Researcher: The target is UPF0231 protein YPDSF_2941 from Yersinia pestis: MDYEFLRDLTGQVLVKFSMGHEVIGHWLNEEIKGDLVKLDHIETAADGVRGSERQWQLPGHEYTLWLDGEEVMVRANQLDLDGDEMEEGMNYYDEESLCLCGLEDFLLVLKGYRAFITQ

The starting nanobody, numbered sequentially along its chain, is: EVQLQASGGGLVQPGGSLRLSCAASGITSSVKFMSWYRQAPGKQREVVATIWSSGNTNYQDSVEGRFTISRDMAKNTVYLQMNSLKPEDTAVYFCNAITRRGEVYDYWGQGTQVTVSS

Backbone model:
């Protein structure tokens, strides 16, 4: 999983992910925004589900995070308004609105993000 | 062909109750979790409650203690019991299912209107 951390002209952190994981970068930018307390809560929740049958959810304004002992899913809450006309009952995975990755890979990304924003 | 059919919406006074049902048919892959979302006029859609295949549940803060999500696994049906309804609960409620068969599949039903008004 390839990513880079940047700061914009206002000093805000931007995260850009390579192909297939852009949703995680968008989630970090829109929901986390460098909030270390929220990162602590997510990492604690991940420890609680690792190696267990437990699950955890973090609803956000624009994205929701779901995690279990094996993987993480991040998805946009908002349906595309253009997609309101899509066939009922048949919505396939959309890489721009949904991302699935391994739990341990996700945690490594969070660790890198934390290091970047506390430098 | 997968179909999610949501029902049970209606007009109710503040403090009242409603029970929404979402019947899923045609799902042949393993259900990972099912959720209720809602969308009020002019607002973005938000997750309200989730029930996992394990039976574990999650709720949005604003509805916890008032809403209860439950399921009938034999019928692939999910329910949302909504108690102590408030005007701010007024929205179209949508049922969602996330399934896994190698890939993840995201299914949505049509909405059912819930209106809470005196």
């Amino acid at each position: 999983m390839d990513y880079e951390f940047l700061r914009d002209l206002t000093g805000q952190v931007l995260v850009k992910f390579s192909m297939g994981h852009e949703v995680i970068g968008h989630w970090l930018n829109e929901e986390i925004k460098g909030d270390l307390v929220k990162l602590d809560h997510i990492e604690t929740a991940a420890d609680g589900v690792r190696g267990s049958e437990r699950q955890w959810q973090l609803p956000g304004h624009e994205y929701t995070l779901w995690l279990d002992g094996e993987e993480v899913m991040v998805r946009a809450n908002q349906l595309d308004l253009d997609g309101d006309e899509m066939e009922e009952g048949m919505n396939y995975y959309d890489e721009e609105s949904l991302c699935l990755c391994g739990l341990e890979d996700f945690l490594l990304v969070l660790k890198g993000y934390r290091a970047f924003i506390t430098q | 062909e997968v179909q999610l059919q949501a029902s049970g919406g209606g007009l109710v006074q503040p403090g009242g109750s409603l029970r929404l049902s979402c019947a899923a048919s045609g799902i042949t892959s393993s259900v990972k979790f099912m959720s209720w979302y809602r969308q009020a006029p002019g607002k973005q859609r938000e997750v309200v409650a989730t029930i996992w295949s394990s039976g574990n549940t999650n709720y949005q803060d604003s509805v916890e203690g008032r809403f209860t999500i439950s399921r009938d696994m034999a019928k692939n049906t999910v329910y949302l019991q909504m108690n102590s309804l408030k005007p701010e609960d007024t929205a179209v409620y949508f049922c969602n299912a996330i399934t896994r068969r190698g890939e993840v599949y995201d299914y949505w039903g049509q909405g059912t209107q819930v209106t809470v008004s005196s």

Modeller: All structures and binding effects here are computed, not measured, and may be mistaken.

Researcher: Is the F33L/I98V/R100Y/D106R variant a stronger binder than the starting design?

Modeller: No, it is predicted to be equivalent. The smaller residues at binder positions 33 and 98 give up their packing on target M73, and the salt bridges from 100 and 106 to target E71 and R75 disappear. The binder shifts, and its R106 pairs with target D94, which may compensate. The starting design remains the parent, the best so far, on which each round builds.

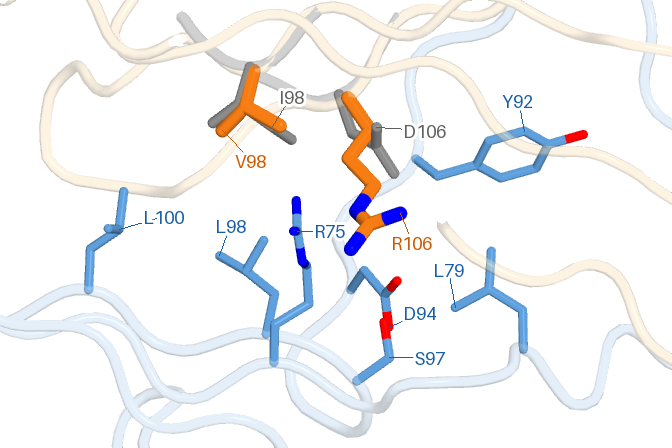
D106R and I98V near target R75, D94 and L98, with the old binder laid onto the new pose, old side chains gray, new ones orange and target residues blue. Here and below, any dashes link polar atoms that lie close in one sampled model; a bond that most other predictions lack is treated as absent in the text.

Researcher: How does Y107Q alter the way the binder recognises the target?

Modeller: Predicted recognition worsens. This CDR3 tyrosine only grazes target M90 and N91, yet the variant cannot be placed reliably. Such light contact doesn't explain the loss.

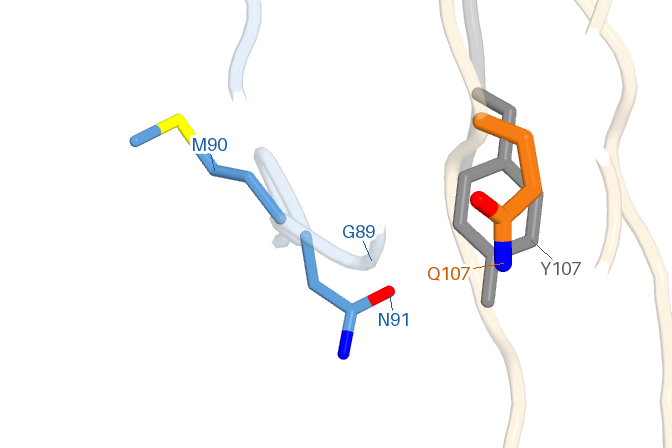
Y107Q beside target G89, M90 and N91.

Researcher: How's binding affected by R100K?

Modeller: It isn't, really, in the prediction. Lysine at this CDR3 position keeps the salt bridge to target E71 but stops resting against target L100, suggesting that either positive side chain can serve. The parent stays.

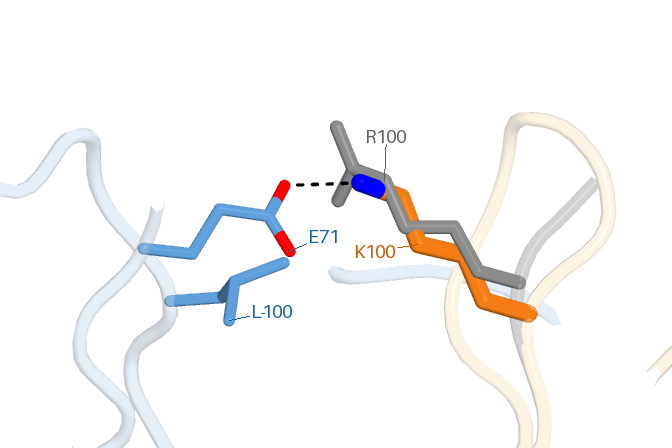
R100K with target E71 and L100.

Researcher: State how F33H alters the interaction between binder and target.

Modeller: The modelled interaction is enhanced, and H33 joins the parent. In CDR1, phenylalanine lies against target W66 and M73, while the smaller, more polar histidine keeps only W66. The contacts don't account for the gain.

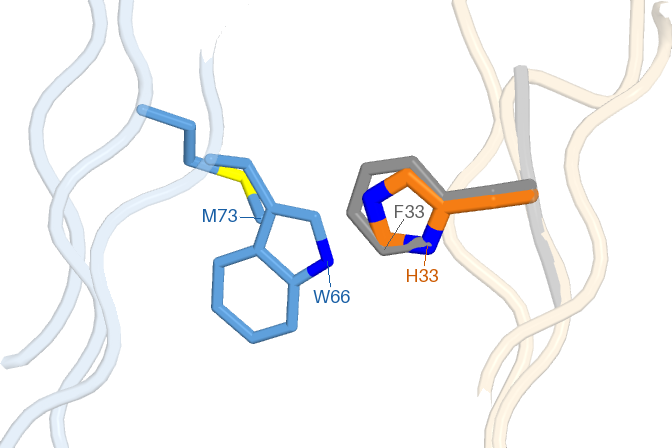
F33H beside target W66 and M73.

Researcher: Is the S54N variant a stronger binder than the parent?

Modeller: Yes, it is predicted to be stronger, and N54 is kept. This CDR2 residue retains its hydrogen bond to target Q55 and adds another to the backbone of target E53. The longer amide probably reaches a partner that serine cannot.

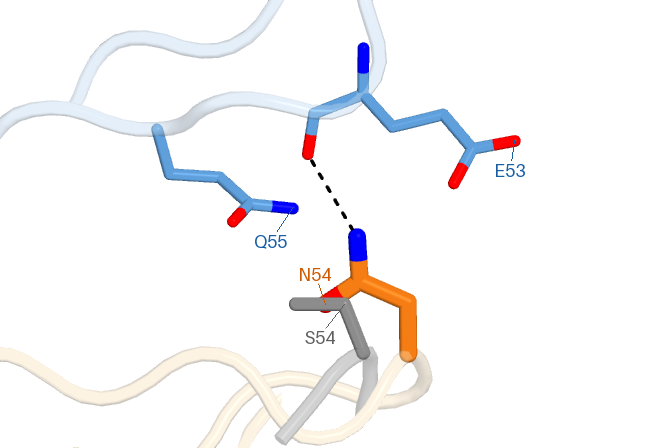
S54N with target E53 and Q55.

Researcher: How does T57P/R100K/V104I/Y105N alter recognition?

Modeller: Predicted recognition improves, and all four edits carry forward. In CDR3, V104 leans on target Y93, whereas the larger isoleucine also covers target L98 and L100. Binder N105 hydrogen-bonds to target N91, where tyrosine has no lasting partner. Binder K100 keeps the bridge to target E71, and position 57 in CDR2 stays unengaged. Fuller hydrophobic packing and the new bond may both help, but no edit is isolated.

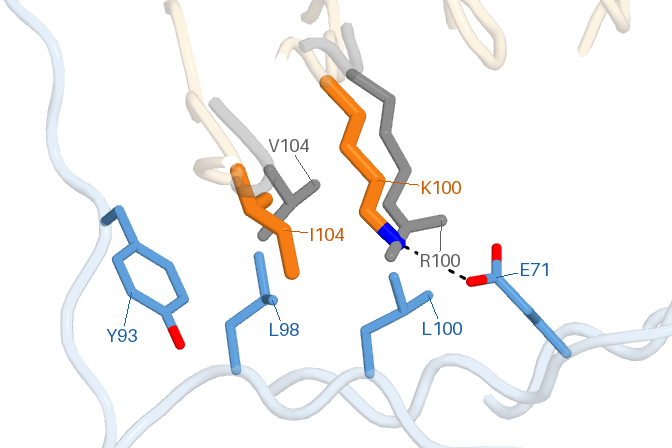
V104I and R100K among target E71, Y93, L98 and L100.

Researcher: How's binding affected by S35V/K100H?

Modeller: Very negatively, by the prediction, with no dependable bound arrangement. In the parent, S35 of CDR1 just brushes target W66, and K100 pairs with target E71. A shorter, mostly neutral histidine would struggle to keep that pairing, though the valine could also be responsible.

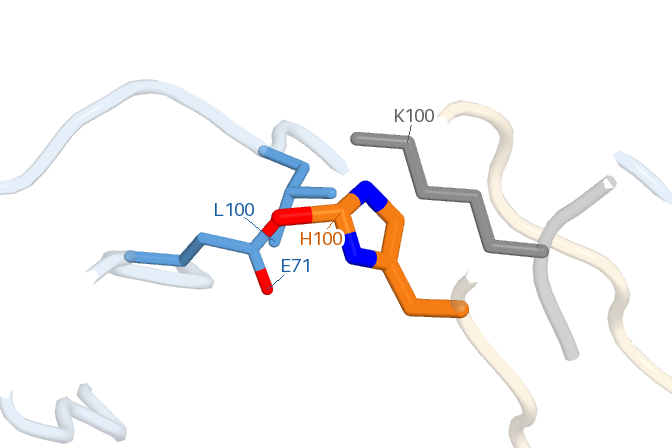
K100H near target E71 and L100.

Researcher: State how N56F alters the interaction.

Modeller: The computed interaction is greatly diminished. N56 in CDR2 hydrogen-bonds to target Q55 and the E53 backbone. Phenylalanine can do neither and settles against target Q57, apparently a poor trade on this polar patch.

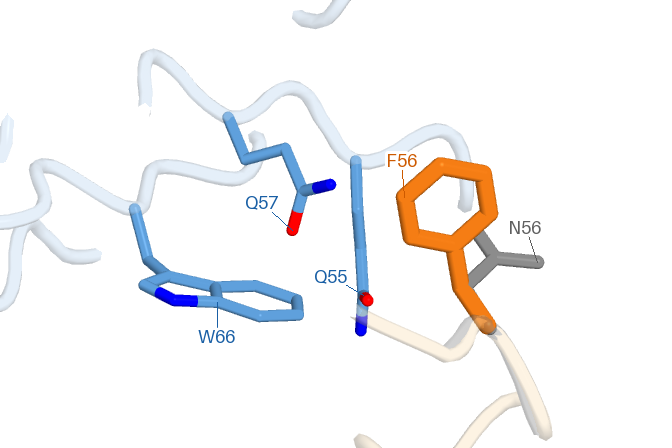
N56F near target Q55, Q57 and W66, with the old binder laid onto the new pose.

Researcher: Does N54L make a stronger binder than the parent?

Modeller: No, a weaker one is predicted. Leucine is close to asparagine in size, but loses the hydrogen bonds to target E53 and Q55 and hardly meets either. That points to the amide's polarity as the useful feature.

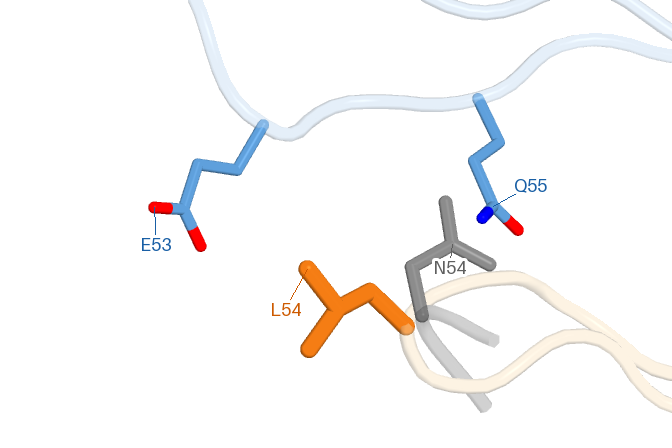
N54L near target E53 and Q55, with the old binder laid onto the new pose.

Researcher: How does H33Y change recognition of the target?

Modeller: Modelled recognition worsens sharply. In this parent, histidine sits against target W66 and M73, while tyrosine holds only M73. Since phenylalanine also trails histidine, the site may suit a smaller ring.

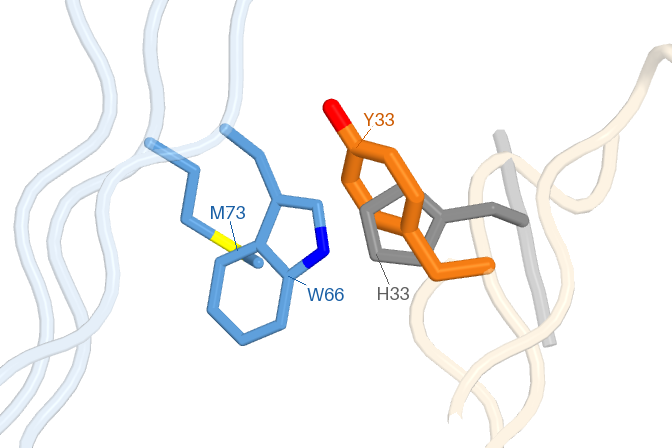
H33Y beside target W66 and M73.

Researcher: How's binding affected by D106N?

Modeller: Negatively, and the predicted drop is large. This CDR3 residue keeps its backbone bonds to target N91 and Y92, but its salt bridge with target R75 becomes a hydrogen bond, and packing on target Y93 and L98 goes. The side chains are nearly the same shape, so charge seems important in this pose.

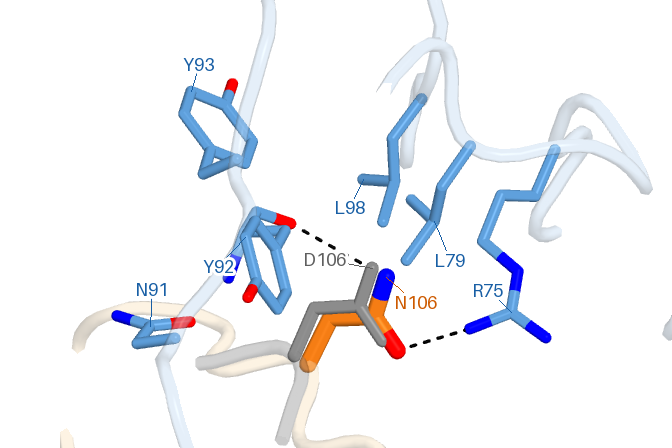
D106N among target R75, N91, Y92, Y93 and L98.

Researcher: State what T28L does to the interaction.

Modeller: It leaves the predicted interaction essentially unaltered, so the parent stays. Neither side chain at this CDR1 position consistently reaches the target.

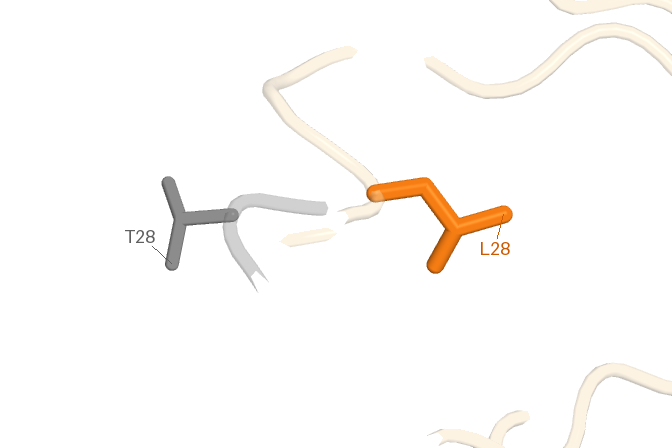
T28L, with the old binder laid onto the new pose and no target residue close enough to draw.

Researcher: Is N58L/D106S a stronger binder than the parent?

Modeller: No, it is expected to be much weaker. Leucine in CDR2 extends the packing from target Q57 to P59 and T64, but serine loses the salt bridge to target R75 and the contact with Y93 and L98. The binder also shifts, taking its H33 off target W66. Those losses may outweigh the added packing, though neither edit can be blamed alone.

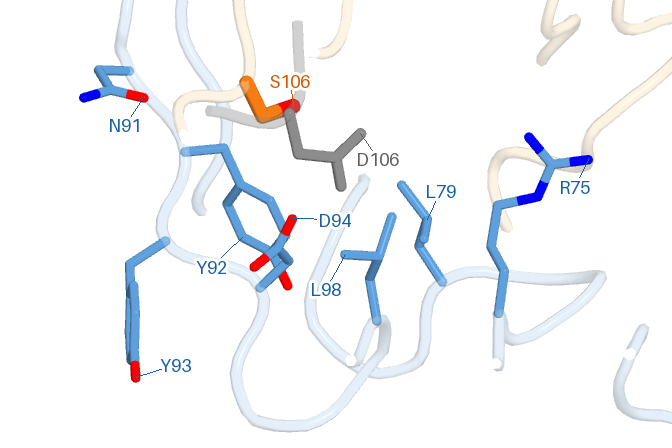
D106S among target R75, N91, Y92 and Y93.

Researcher: How does H33M/I98Q alter recognition?

Modeller: Predicted recognition becomes far worse, and no trustworthy pose emerges. The parent's H33 rests on target W66 and M73, and its I98, in CDR3, on M73 too. Replacing a ring with a flexible chain and a hydrophobic residue with an amide plausibly disrupts that shared patch.

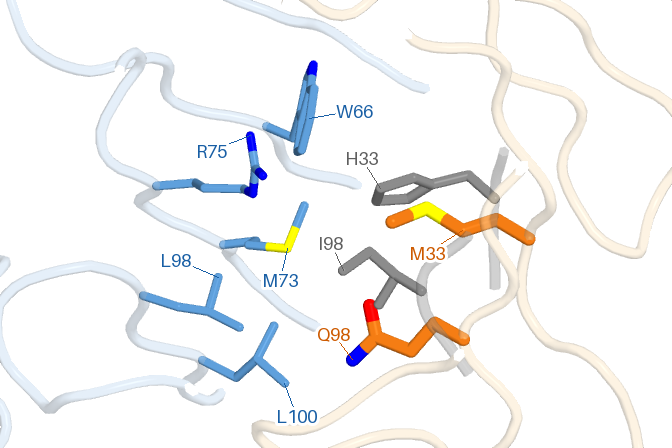
I98Q and H33M near target W66, M73 and R75.

Researcher: How's binding affected by T50D/K100G?

Modeller: The predicted effect is strongly negative. Aspartate in CDR2 loses threonine's hydrogen bond to target Q57, and glycine has no side chain to meet target E71 or L100. The binder moves as well, and either edit could drive the decline.

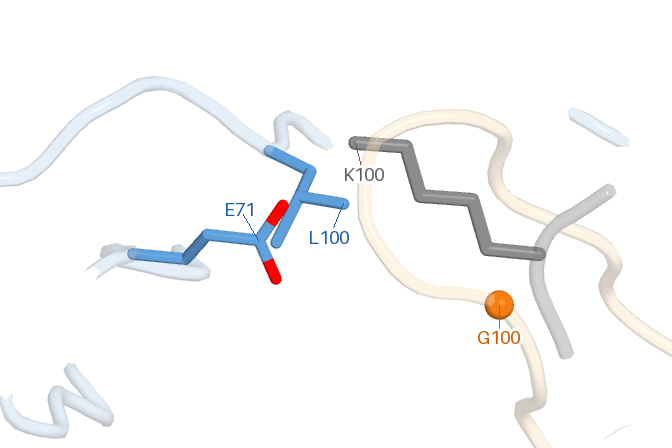
K100G with target E71 and L100.

Researcher: State how T99L alters the interaction.

Modeller: The computed interaction is about the same, and the edit isn't kept. Although its CDR3 neighbours meet the target, position 99 makes no sustained contact as either residue.

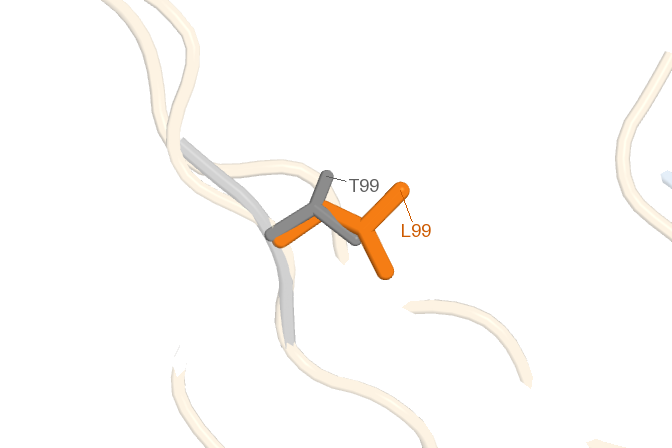
T99L, with no target residue near enough to draw.

Researcher: Is K32N/D106A a stronger binder than the parent?

Modeller: Yes, it is predicted to be stronger, and it becomes the parent. In CDR1, K32's salt bridge to target E71 gives way to N32 lying against target W66 and M73. Binder A106 keeps the backbone bonds to target N91 and Y92 but drops the bridge to R75. The binder repositions, and its H33 and S35 now hydrogen-bond to R75, perhaps standing in for the aspartate. The gain belongs to the pair, since neither edit appears alone.

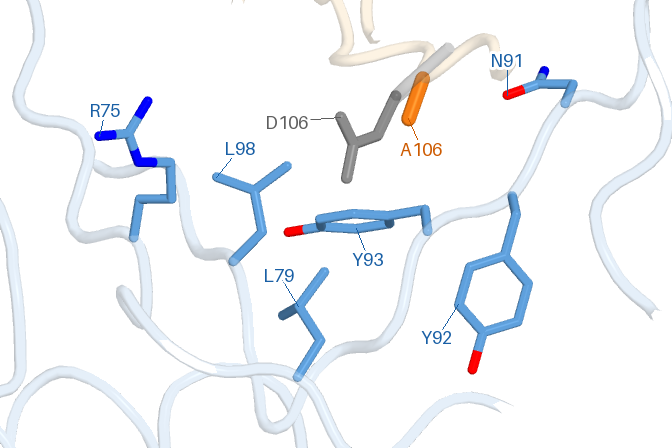
D106A among target R75, L79, N91 and Y92.

Researcher: How does N105Y/A106D alter recognition?

Modeller: Modelled recognition worsens greatly, although both edits restore starting residues, and the variant's placement is uncertain. Tyrosine removes the amide that sits against target N91, and aspartate may no longer fit now that target R75 has other partners. Their effects can't be separated.

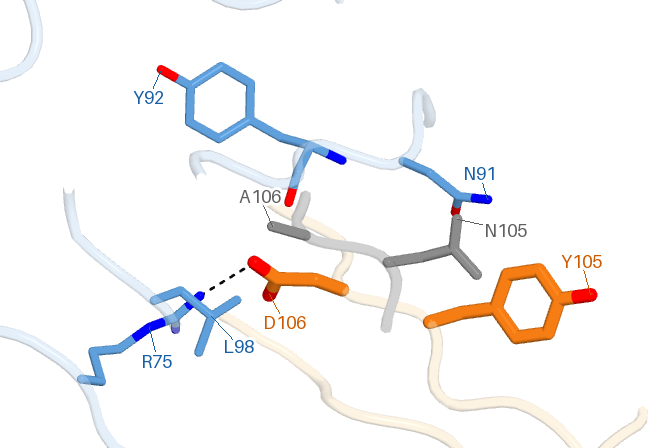
A106D and N105Y near target R75, N91, Y92 and L98.

Researcher: How's binding affected by N54A/N56R/A106P/Y107N?

Modeller: Very negatively, in a prediction that yields no reliable complex. The parent's N54 and N56 meet target Q55 and Q57, its Y107 lies on target N91, and its A106 backbone bonds to target N91 and Y92. Proline lacks a backbone NH and could break that pairing, but any of the edits may contribute.

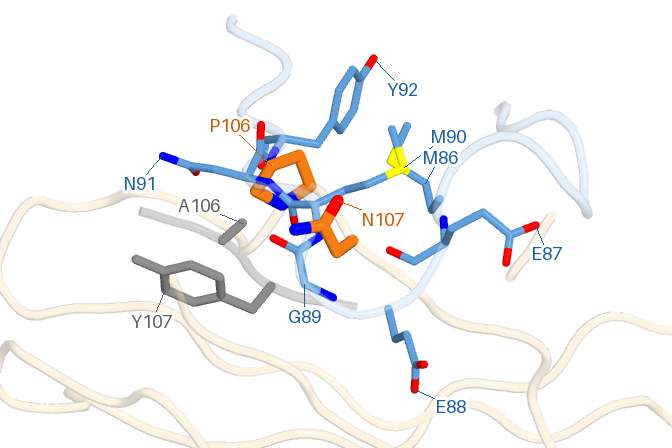
A106P and Y107N near target M90, N91 and Y92, with the variant laid onto the earlier design's pose.

Researcher: Which design is best overall?

Modeller: The one carrying K32N/F33H/S54N/T57P/R100K/V104I/Y105N/D106A. It is predicted to bind far better than the start, with a confidently modelled interface. Its sequence is: EVQLQASGGGLVQPGGSLRLSCAASGITSSVNHMSWYRQAPGKQREVVATIWSNGNPNYQDSVEGRFTISRDMAKNTVYLQMNSLKPEDTAVYFCNAITKRGEINAYWGQGTQVTVSS

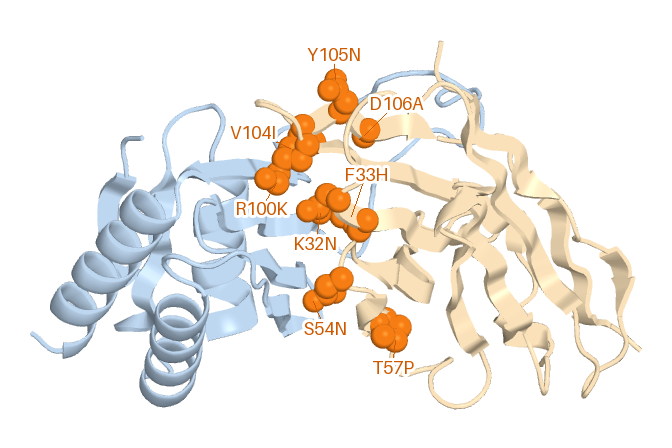
The whole final complex, with the target pale blue, the binder pale orange and side chains that differ from the start as orange spheres.

Researcher: What does this target want from a binder?

Modeller: The predictions favor compact residues over the target's W66, M73 and R75. Histidine beats the larger rings at binder position 33, with N32 packing alongside it. Target R75 appears to need polar partners: binder D106 in the earlier pose, or H33, S35 and T50 in the final one. Alanine at 106 is supported only together with N32.

In CDR2 they favor asparagines at 54 and 56, facing target Q55 and Q57. In CDR3 they favor a positive residue at 100 for target E71, isoleucine at 104 for target Y93, L98 and L100, asparagine at 105 and tyrosine at 107 for target N91, and a backbone at 106 free to pair with target Y92. Several of these preferences rest on combined edits. The binder's framework extends the interface, with Y37, R45 and W108 around target L79.

They disfavor hydrophobic replacements at binder positions 54 and 56, tyrosine at 33, glutamine at 107, and simply exchanging D106 for its amide. Variants with histidine or glycine at 100, or proline at 106, also fare poorly, though always alongside other edits. Leucine at 28 or 99, out of contact with the target, brings no predicted benefit.